The target is the T3SS negative regulator GrlR from Bradyrhizobium sp.

Target sequence: MIRNGLYHITVEMLDGIKGGNQGVMVVRDGTLRGGDSFFYAFGTYTAADGRWKGEVTNQEHSPTFGERPVWERKVVTIGFTGTYTDDAAESDGIALAGKQSIRFKSRLRLLVPD

Starting minibinder sequence: MKEFFERAEELEEELKEEFGKDVELKAKYNELLGANIAFLWIDDEFILNYALNGDDDGGDYDEEEIDFAIDDVRKYAYDYLR

Predicted complex (target, then binder):
């Protein structure tokens, strides 16, 4: 099982536009809760044998200052798969923002275990 | 709503049987979007998420809209599995 706790998360968009995002994510008992300066995130996952998969909804909570928003939409749905270890996880997935699908990668690093 | 969910379950079983793969196709209503979202995983990869057009209250879709959505998801799945 992936360990319950607070994780640092980085997200890299694979749409050719330079940029990324960082935030925090609580991973706990099949649920995900997190966010960054502009979006909050919630979702669910399943995990077994070093692999995990799930879905996340991102919702804008604050407008992006002076730069293009990461998703250009207020609500984004995300599906992912990936791997995990005792203190880290990776994911690959697709974010759906309106009619646009954007591939991404993310990395999670355990900050505070439960 | 139930018809789209039932059709998604049938497609999931169709794909599992035809290709012998670990297929998961889940449909969920997303209240923030007011739309049904289908998620497709095959083996260890996430293949797509697909939004069925909806109105503000997430009401029922007609049979043609559901048919189009299911056919689109099937086509994406077949393209991946070929």
């Amino acid at each position: 099982m992936i360990r319950n706790g607070l994780y640092h998360i980085t997200v890299e968009m694979l749409d050719g536009i330079k940029g990324g995002n960082q935030g925090v994510m609580v991973v706990r008992d099949g649920t995900l809760r997190g966010g960054d300066s502009f979006f909050y995130a919630f979702g669910t996952y399943t995990a077994a044998d070093g692999r995990w998969k799930g879905e996340v909804t991102n919702q804008e909570h604050s407008p992006t200052f002076g730069e293009r928003p990461v998703w250009e939409r207020k609500v984004v749905t995300i599906g992912f798969t990936g791997t995990y270890t005792d203190d880290a996880a990776e994911s690959d997935g697709i974010a759906l923002a309106g009619k646009q699908s954007i591939r991404f990668k993310s990395r999670l690093r355990l900050l505070v275990p439960d | 709503m139930k018809e789209f969910f039932e059709r998604a379950e049938e497609l999931e079983e169709e794909l599992k049987e035809e290709f012998g793969k670990d297929v998961e196709l889940k449909a969920k209503y997303n209240e923030l979007l007011g739309a049904n979202i289908a998620f497709l995983w095959i083996d260890d990869e996430f293949i797509l998420n697909y939004a069925l057009n909806g109105d503000d209250d997430g009401g029922d879709y007609d049979e043609e809209e559901i048919d189009f959505a299911i056919d689109d998801v099937r086509k994406y799945a077949y393209d991946y599995l070929r």

All structures and binding effects described here are computed rather than measured, and may be mistaken.

## Round 1: p.Lys28Arg and p.Trp41Tyr

This round tries p.Lys28Arg and p.Trp41Tyr on the starting binder; predicted binding drops sharply. Before the edits, Lys28 on the binder's first strand forms a salt bridge with target Glu55. Trp41, on its second strand, rests against target Lys53 and Gly54 and hydrogen-bonds to the backbone of target Phe80. The variant cannot be placed reliably on the target, so its contacts are unknown and neither edit can be singled out. The starting design remains the template, the best design so far.

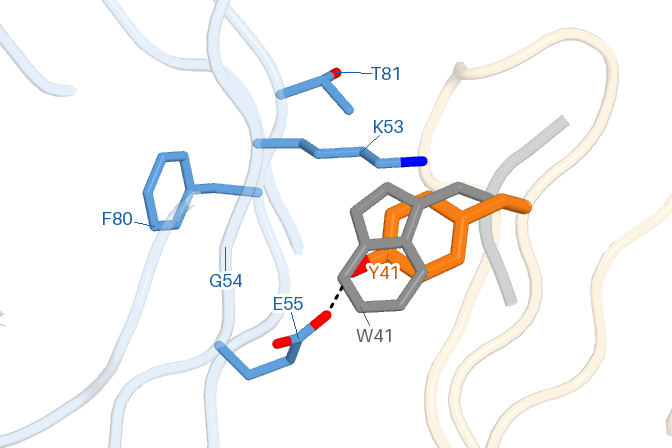
Binder edit p.Trp41Tyr, with the old side chain in gray, the new one in orange, and target residues including Lys53, Gly54 and Phe80 in blue. Each close-up shows one of several predicted models, with close polar atoms joined by dashes; the text counts only contacts that most of the models share.

## Round 2: p.Asn49Val

In the p.Asn49Val variant, the modelled interaction is strengthened. Asn49, on the binder's third strand, hydrogen-bonds to target Thr77 and the backbone of target Ile94, and touches target Leu96. Valine gives up the hydrogen bonds and sits against both Ile94 and Leu96, whose nonpolar side chains probably suit it better. Binder Leu33 and Ile37 also gain contact with target Thr77, and binder Phe39 with target Ile78. This variant becomes the template.

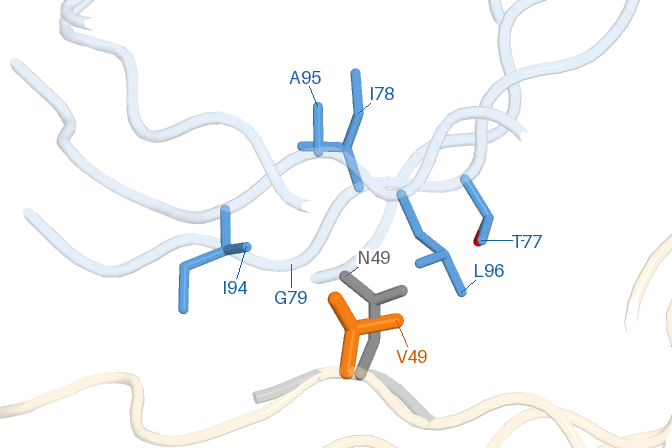
Binder edit p.Asn49Val beside target Thr77, Ile94 and Leu96.

## Round 3: p.Glu45Ser and p.Val49Leu

The edits are p.Glu45Ser and p.Val49Leu, and the binder's predicted hold is looser. Its third-strand position 45 only grazes target Thr81 with either side chain. Leucine at 49 keeps target Ile94 and Leu96 and adds Thr77 and Ile78, but binder Ile37 and Phe39 lose their respective contacts with those last two. The larger side chain may crowd its neighbours, though the serine could also contribute. The template keeps Glu45 and Val49.

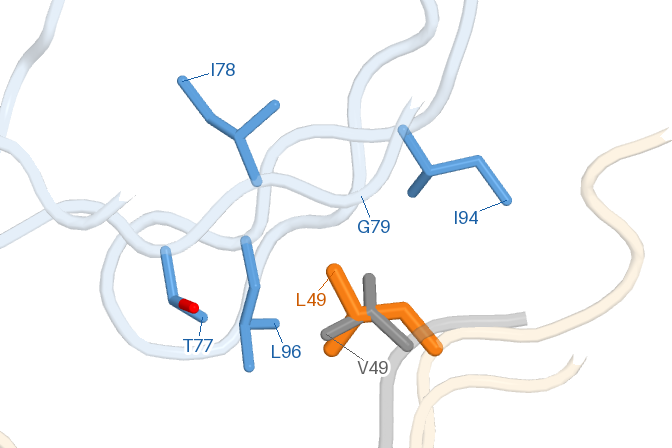
Binder edit p.Val49Leu among target Thr77, Ile78, Ile94 and Leu96.

## Round 4: p.Phe39Leu

The p.Phe39Leu variant is predicted to bind worse. From the binder's second strand, the Phe39 ring spans target Glu55, Ile78 and Gly79, whereas leucine reaches only Glu55. Binder Lys26 also loses its hydrogen bond to target Thr44, and binder Leu33 and Ile37 come away from target Thr77. Being nonpolar seems insufficient here without the breadth of a ring. The edit is dropped.

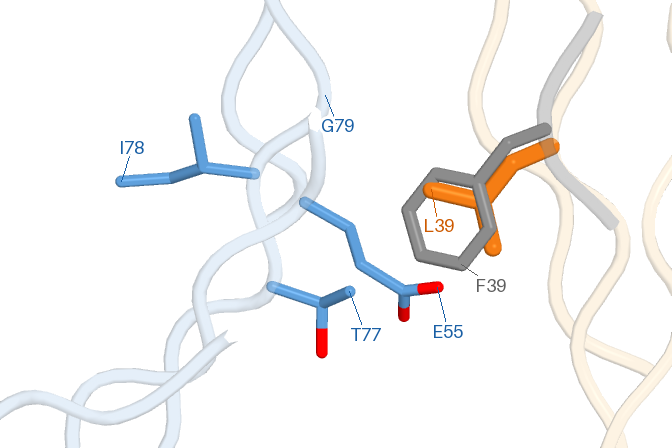
Binder edit p.Phe39Leu facing target Glu55, Ile78 and Gly79.

## Round 5: p.Phe39Asn

For p.Phe39Asn, the computed consequence is a large loss in complex formation. Asparagine hydrogen-bonds to target Glu55 but leaves target Ile78 and Gly79 without the ring's packing. Binder Lys26 loses its links to target Thr44 and Glu55, and binder Ile37 its contact with target Thr77. A small polar group apparently cannot make up for the missing surface, and the template is unchanged.

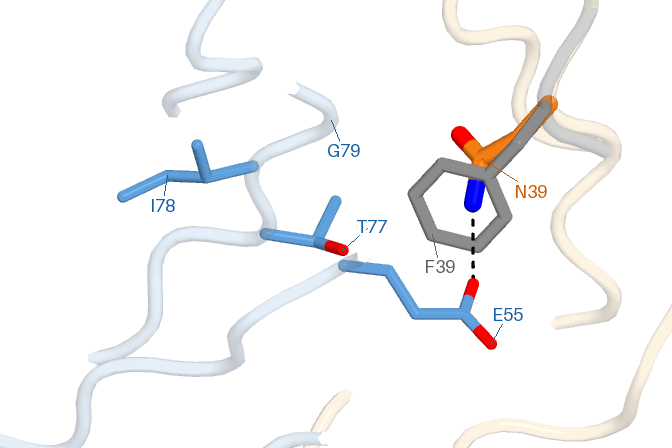
Binder edit p.Phe39Asn near target Glu55, Ile78 and Gly79.

## Round 6: p.Phe46Ile

With p.Phe46Ile, predicted binding holds steady. Phe46, on the binder's third strand, lies across target Gly79, Phe80, Thr81, Gly93 and Ile94. Isoleucine keeps all but Phe80, and its backbone gains a hydrogen bond to target Arg103. Glycines have no side chain, so this patch plausibly leaves room for either nonpolar shape. The template retains Phe46.

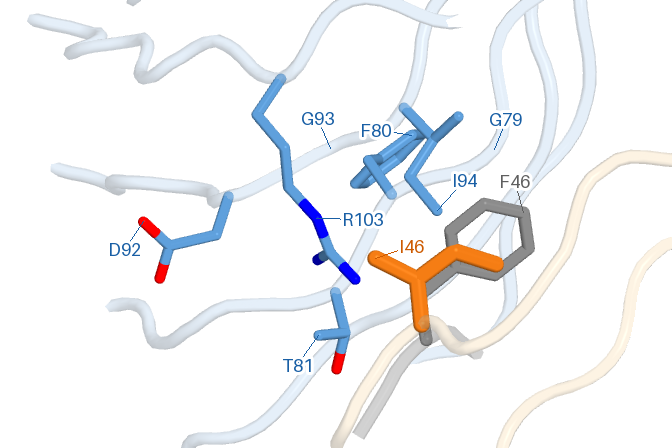
Binder edit p.Phe46Ile with target Gly79, Phe80, Gly93, Ile94 and Arg103.

## Round 7: p.Leu33Met

In the p.Leu33Met variant, the modelled interaction is preserved. This binder loop position touches target Val75 and Thr77 before and after the edit. Methionine is more flexible than leucine but similar in size and also nonpolar, which may be all this contact needs. The edit is not carried forward.

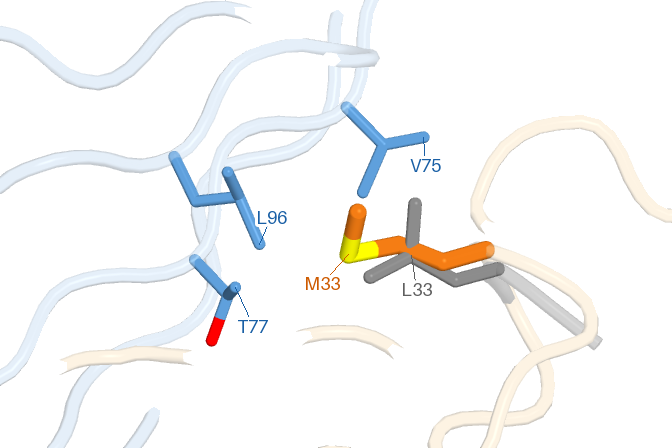
Binder edit p.Leu33Met next to target Val75 and Thr77.

## Round 8: p.Trp41Met

The edit is p.Trp41Met, and the predicted hold is far looser. No dependable bound arrangement emerges, so only the old contacts offer clues. Methionine has neither the flat ring that covers target Lys53 and Gly54 nor the ring NH that can donate a hydrogen bond to the backbone of target Phe80. Replacing the tryptophan could therefore have been enough to cause the drop in round 1. Trp41 stays in the template.

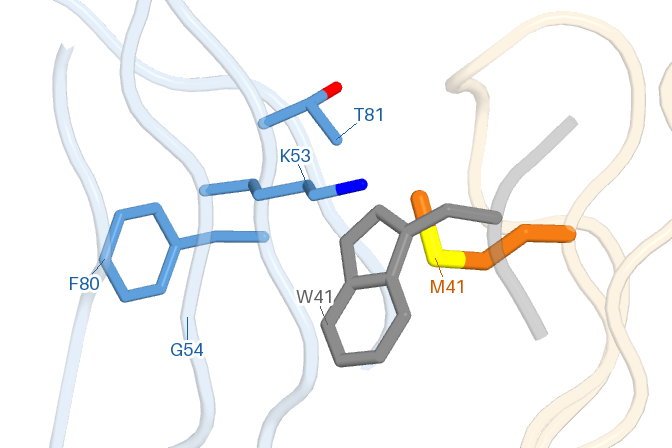
Binder edit p.Trp41Met shown with target Lys53, Gly54 and Phe80.

## Round 9: p.Lys28Glu and p.Phe46Leu

The variant carrying p.Lys28Glu and p.Phe46Leu is predicted to bind far worse. At binder position 28, the salt bridge to target Glu55 gives way to neighbouring negative charges. Leucine at 46 keeps target Gly79, Gly93 and Ile94 but loses Phe80 and Thr81. Other contacts shift too, including a new salt bridge from binder Asp44 to target Lys53. Repulsion is a likely cause of the drop, although the pairing leaves that unproven. Neither edit is kept.

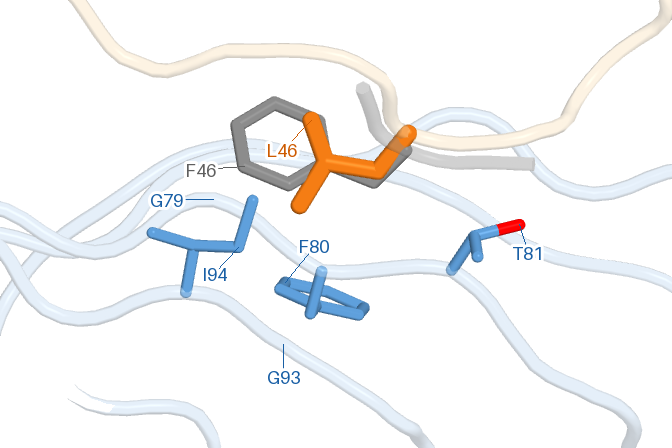
Binder edit p.Phe46Leu over target Gly79, Phe80, Thr81, Gly93 and Ile94.

## Round 10: p.Phe39Ile

The p.Phe39Ile edit brings a large loss in predicted complex formation. The template's ring covers target Glu55, Ile78 and Gly79, while the variant's placement is too uncertain to describe. Isoleucine generally suits strands, but like leucine and asparagine it lacks the flat aromatic face this site appears to favor. The template stands.

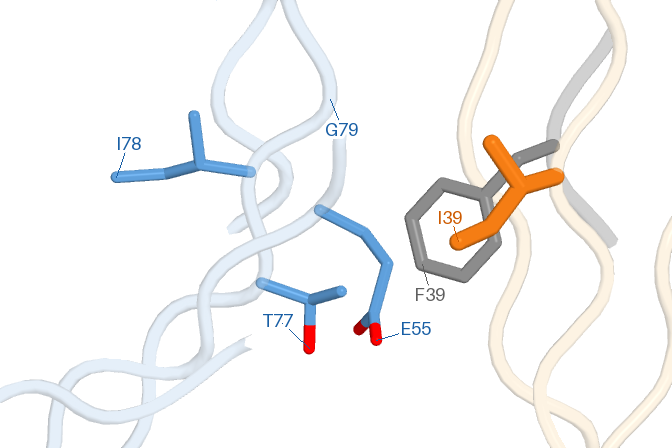
Binder edit p.Phe39Ile shown with target Glu55, Ile78 and Gly79.

## Round 11: p.Phe39Tyr and p.Ala51Lys

This round tries p.Phe39Tyr and p.Ala51Lys; predicted binding rises. Tyrosine preserves the ring and adds a hydroxyl, yet here it keeps only the packing on target Glu55. Position 51, on the binder's third strand, merely brushes target Leu96 as alanine or lysine, and binder Ile37 loses target Thr77. These contacts do not explain the gain or show which edit supplies it. Both enter the template.

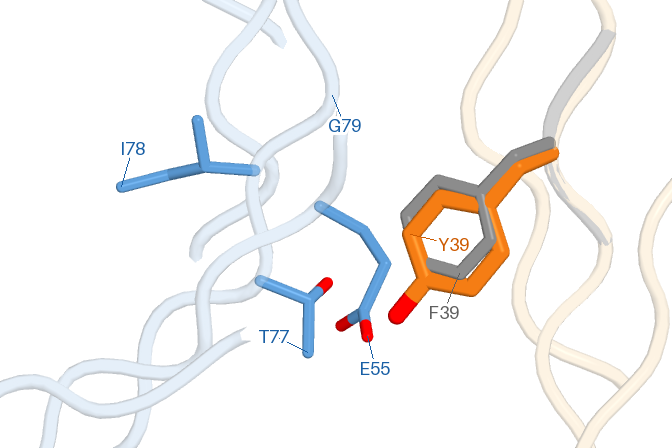
Binder edit p.Phe39Tyr near target Glu55, Thr77 and Ile78.

## Round 12: p.Lys26His and p.Phe46Leu

With p.Lys26His and p.Phe46Leu, the modelled interaction is weakened. Lys26, on the binder's first strand, hydrogen-bonds to target Thr44 and forms a salt bridge with target Glu55; histidine only touches and hydrogen-bonds to Glu55. Leucine at 46 again loses target Phe80. Although binder Ile37 and Tyr39 gain packing, binder Trp41 loses its hydrogen bond to target Phe80, and binder Asp44 part of its contact with target Arg51. Either edit could be responsible, and both are dropped.

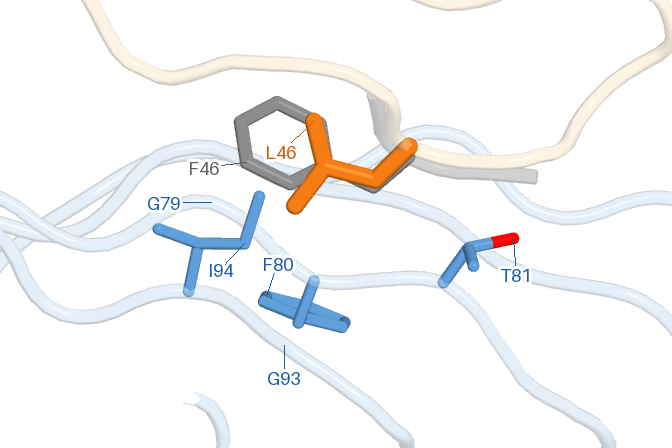
Binder edit p.Phe46Leu beside target Gly79, Phe80, Gly93 and Ile94.

## Round 13: p.Glu24Asp and p.Lys26Leu

The edits are p.Glu24Asp and p.Lys26Leu, and the predicted hold is tighter. On the binder's first strand, the shorter acid at 24 maintains the salt bridge to target Lys53. Leucine at 26 gives up the polar links to target Thr44 and Glu55 and hardly reaches the latter, while binder Tyr39 gains contact with target Ile78. Better seating of that ring may help, but the contacts explain little and the edits are not separated. Both join the template.

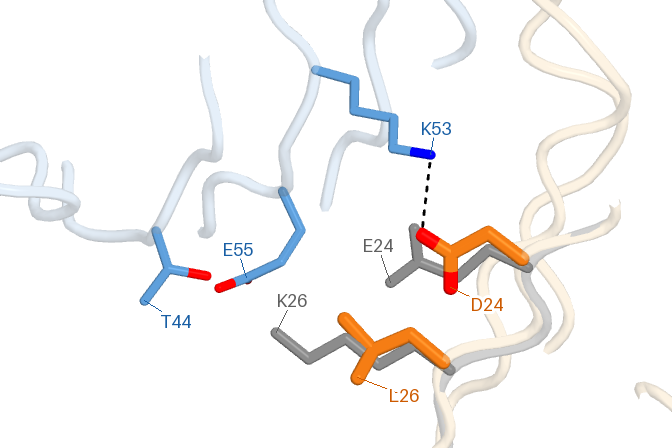
Binder edits p.Lys26Leu and p.Glu24Asp opposite target Thr44, Lys53 and Glu55.

## Round 14: p.Asp44Glu

The p.Asp44Glu variant is predicted to bind about as well as the template. In this binder loop, either acid lies against target Arg51 in a salt bridge and makes a backbone hydrogen bond to target Thr81. Glutamate adds a backbone hydrogen bond to Arg51 without evident benefit, so the charge pair seems to tolerate either length. The template keeps Asp44.

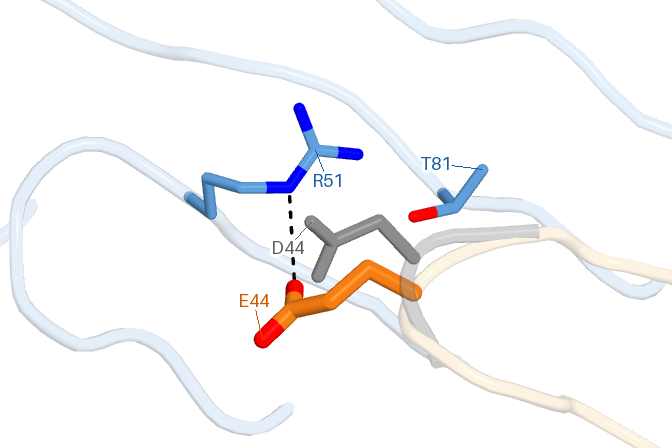
Binder edit p.Asp44Glu with target Arg51 and Thr81.

## Round 15: p.Phe46Ile

On the updated template, p.Phe46Ile makes no appreciable difference to computed complex formation. As in round 6, isoleucine trades contact with target Phe80 for a backbone hydrogen bond to target Arg103 and covers the rest of the patch. Binder Ile37 also regains target Thr77. The tolerance persists despite the intervening edits, and Phe46 stays in the template.

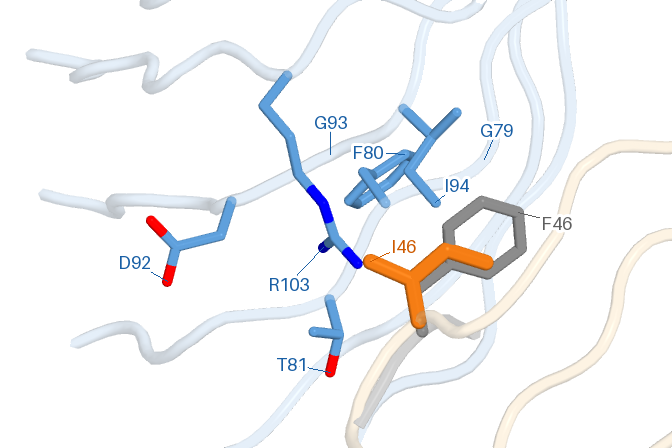
Binder edit p.Phe46Ile near target Phe80, Thr81, Ile94 and Arg103.

## Round 16: p.Leu32Tyr and p.Tyr39His

This round tries p.Leu32Tyr and p.Tyr39His; predicted binding drops steeply. Binder loop residue Leu32 nestles against target Phe42, Gln59 and Val75, and the bulkier tyrosine loses Val75. In this template, binder Tyr39 touches target Glu55 and Ile78 and hydrogen-bonds to target Thr77. Histidine keeps Glu55 but exchanges the other contacts for a hydrogen bond to the Ile78 backbone. Lost nonpolar packing at either site could account for the drop, and neither edit is kept.

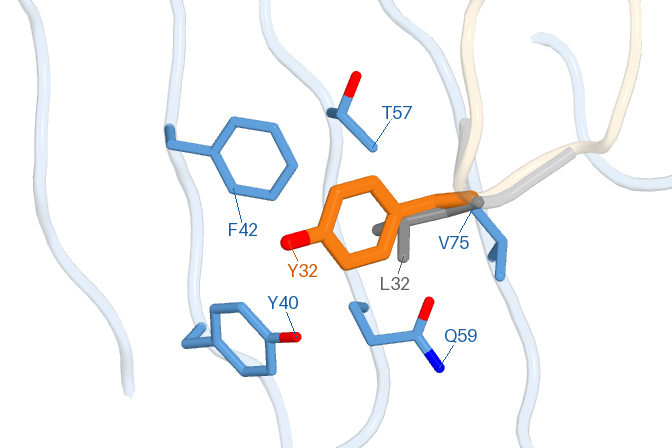
Binder edit p.Leu32Tyr among target Phe42, Gln59 and Val75.

## Round 17: p.Phe46His

In the p.Phe46His variant, the modelled interaction is greatly weakened. Histidine only skims target Thr81 and abandons target Gly79, Phe80, Gly93 and Ile94. New contacts from binder Ile37 to target Thr77 and binder Ile47 to target Gly79 do not compensate. Since isoleucine is tolerated, this position probably needs nonpolar bulk more than a ring. The template is unchanged.

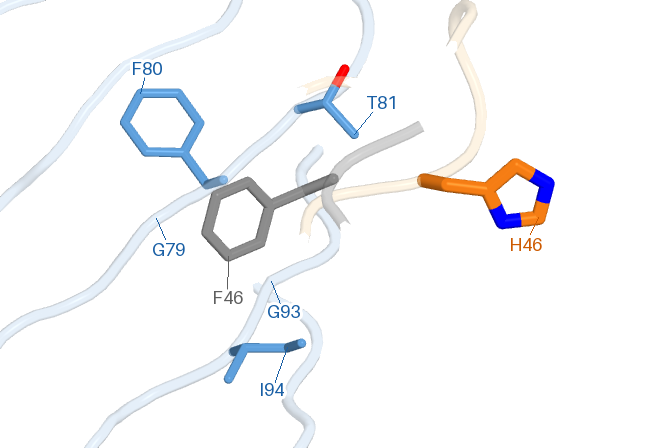
Binder edit p.Phe46His with target Gly79, Phe80, Thr81, Gly93 and Ile94.

## Round 18: p.Asn36Leu and p.Phe46Ile

The edits are p.Asn36Leu and p.Phe46Ile, and the predicted hold is about as tight as before. Position 36, on the binder's second strand, makes no lasting target contact as either residue. Isoleucine at 46 repeats its exchange of target Phe80 for target Arg103. Given round 15, the leucine appears to add little, and the template takes neither edit.

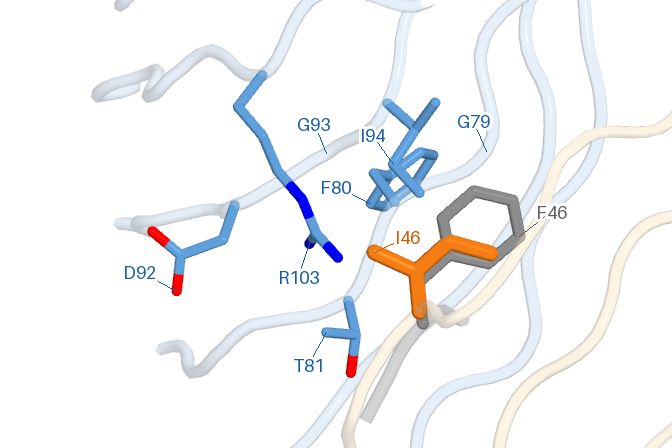
Binder edit p.Phe46Ile alongside target Gly79, Phe80, Ile94 and Arg103.

## Round 19: p.Ile37Phe and p.Tyr39Phe

The variant with p.Ile37Phe and p.Tyr39Phe is predicted to bind far worse. On the binder's second strand, Ile37 scarcely meets target Thr77, whereas phenylalanine presses on both Thr77 and target Leu96. At binder position 39, phenylalanine loses the hydrogen bond to Thr77 and shifts its packing from target Ile78 to Thr77 and Gly79, keeping Glu55. Binder Leu33 also loses Thr77. Crowding around this threonine, the missing hydroxyl or both may be responsible. Neither edit is kept.

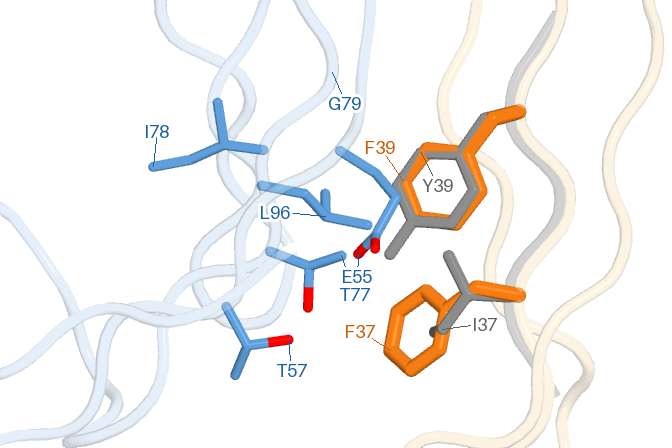
Binder edits p.Tyr39Phe and p.Ile37Phe around target Glu55, Thr77, Ile78 and Leu96.

## The final design

The best design overall is the template from round 13, which is predicted to bind far better than the starting design, with a confidently modelled interface. It carries p.Glu24Asp, p.Lys26Leu, p.Phe39Tyr, p.Asn49Val and p.Ala51Lys.

Final sequence: MKEFFERAEELEEELKEEFGKDVDLLAKYNELLGANIAYLWIDDEFILVYKLNGDDDGGDYDEEEIDFAIDDVRKYAYDYLR

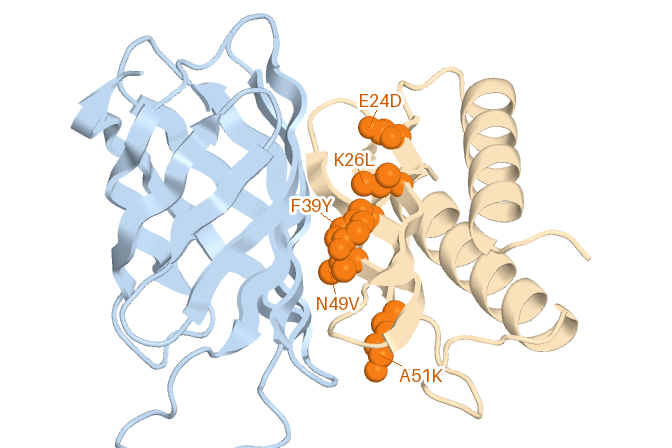
The whole final complex, with the target in pale blue, the binder in pale orange and side chains that differ from the start as orange spheres.

## What the target wants

The predictions favor a binder that lays aromatic and nonpolar side chains across the target's strands. Binder position 41 does best with tryptophan, which covers target Lys53 and Gly54 and hydrogen-bonds to the target's Phe80 backbone. Binder position 39 favors a six-membered aromatic ring, and in the best design its tyrosine also hydrogen-bonds to target Thr77. Position 46 accepts phenylalanine or isoleucine over target Gly79, Gly93 and Ile94, and position 49 favors compact valine against target Ile94 and Leu96. In the binder loop, Leu32 and either leucine or methionine at 33 cover target Val75.

Around this core, the favored design matches charges: binder acids at 24 and 44 meet target Lys53 and Arg51, and binder Lys28 meets target Glu55. Binder Asn30 hydrogen-bonds to target Thr57, though no edit tests its importance.

The predictions disfavor methionine at binder position 41, leucine, isoleucine or asparagine at 39, and histidine at 46. Paired edits suggest, less firmly, avoiding tyrosine at 41, an acid at 28, leucine at 46, histidine at 39, and bulkier side chains at 32, 37 and 49.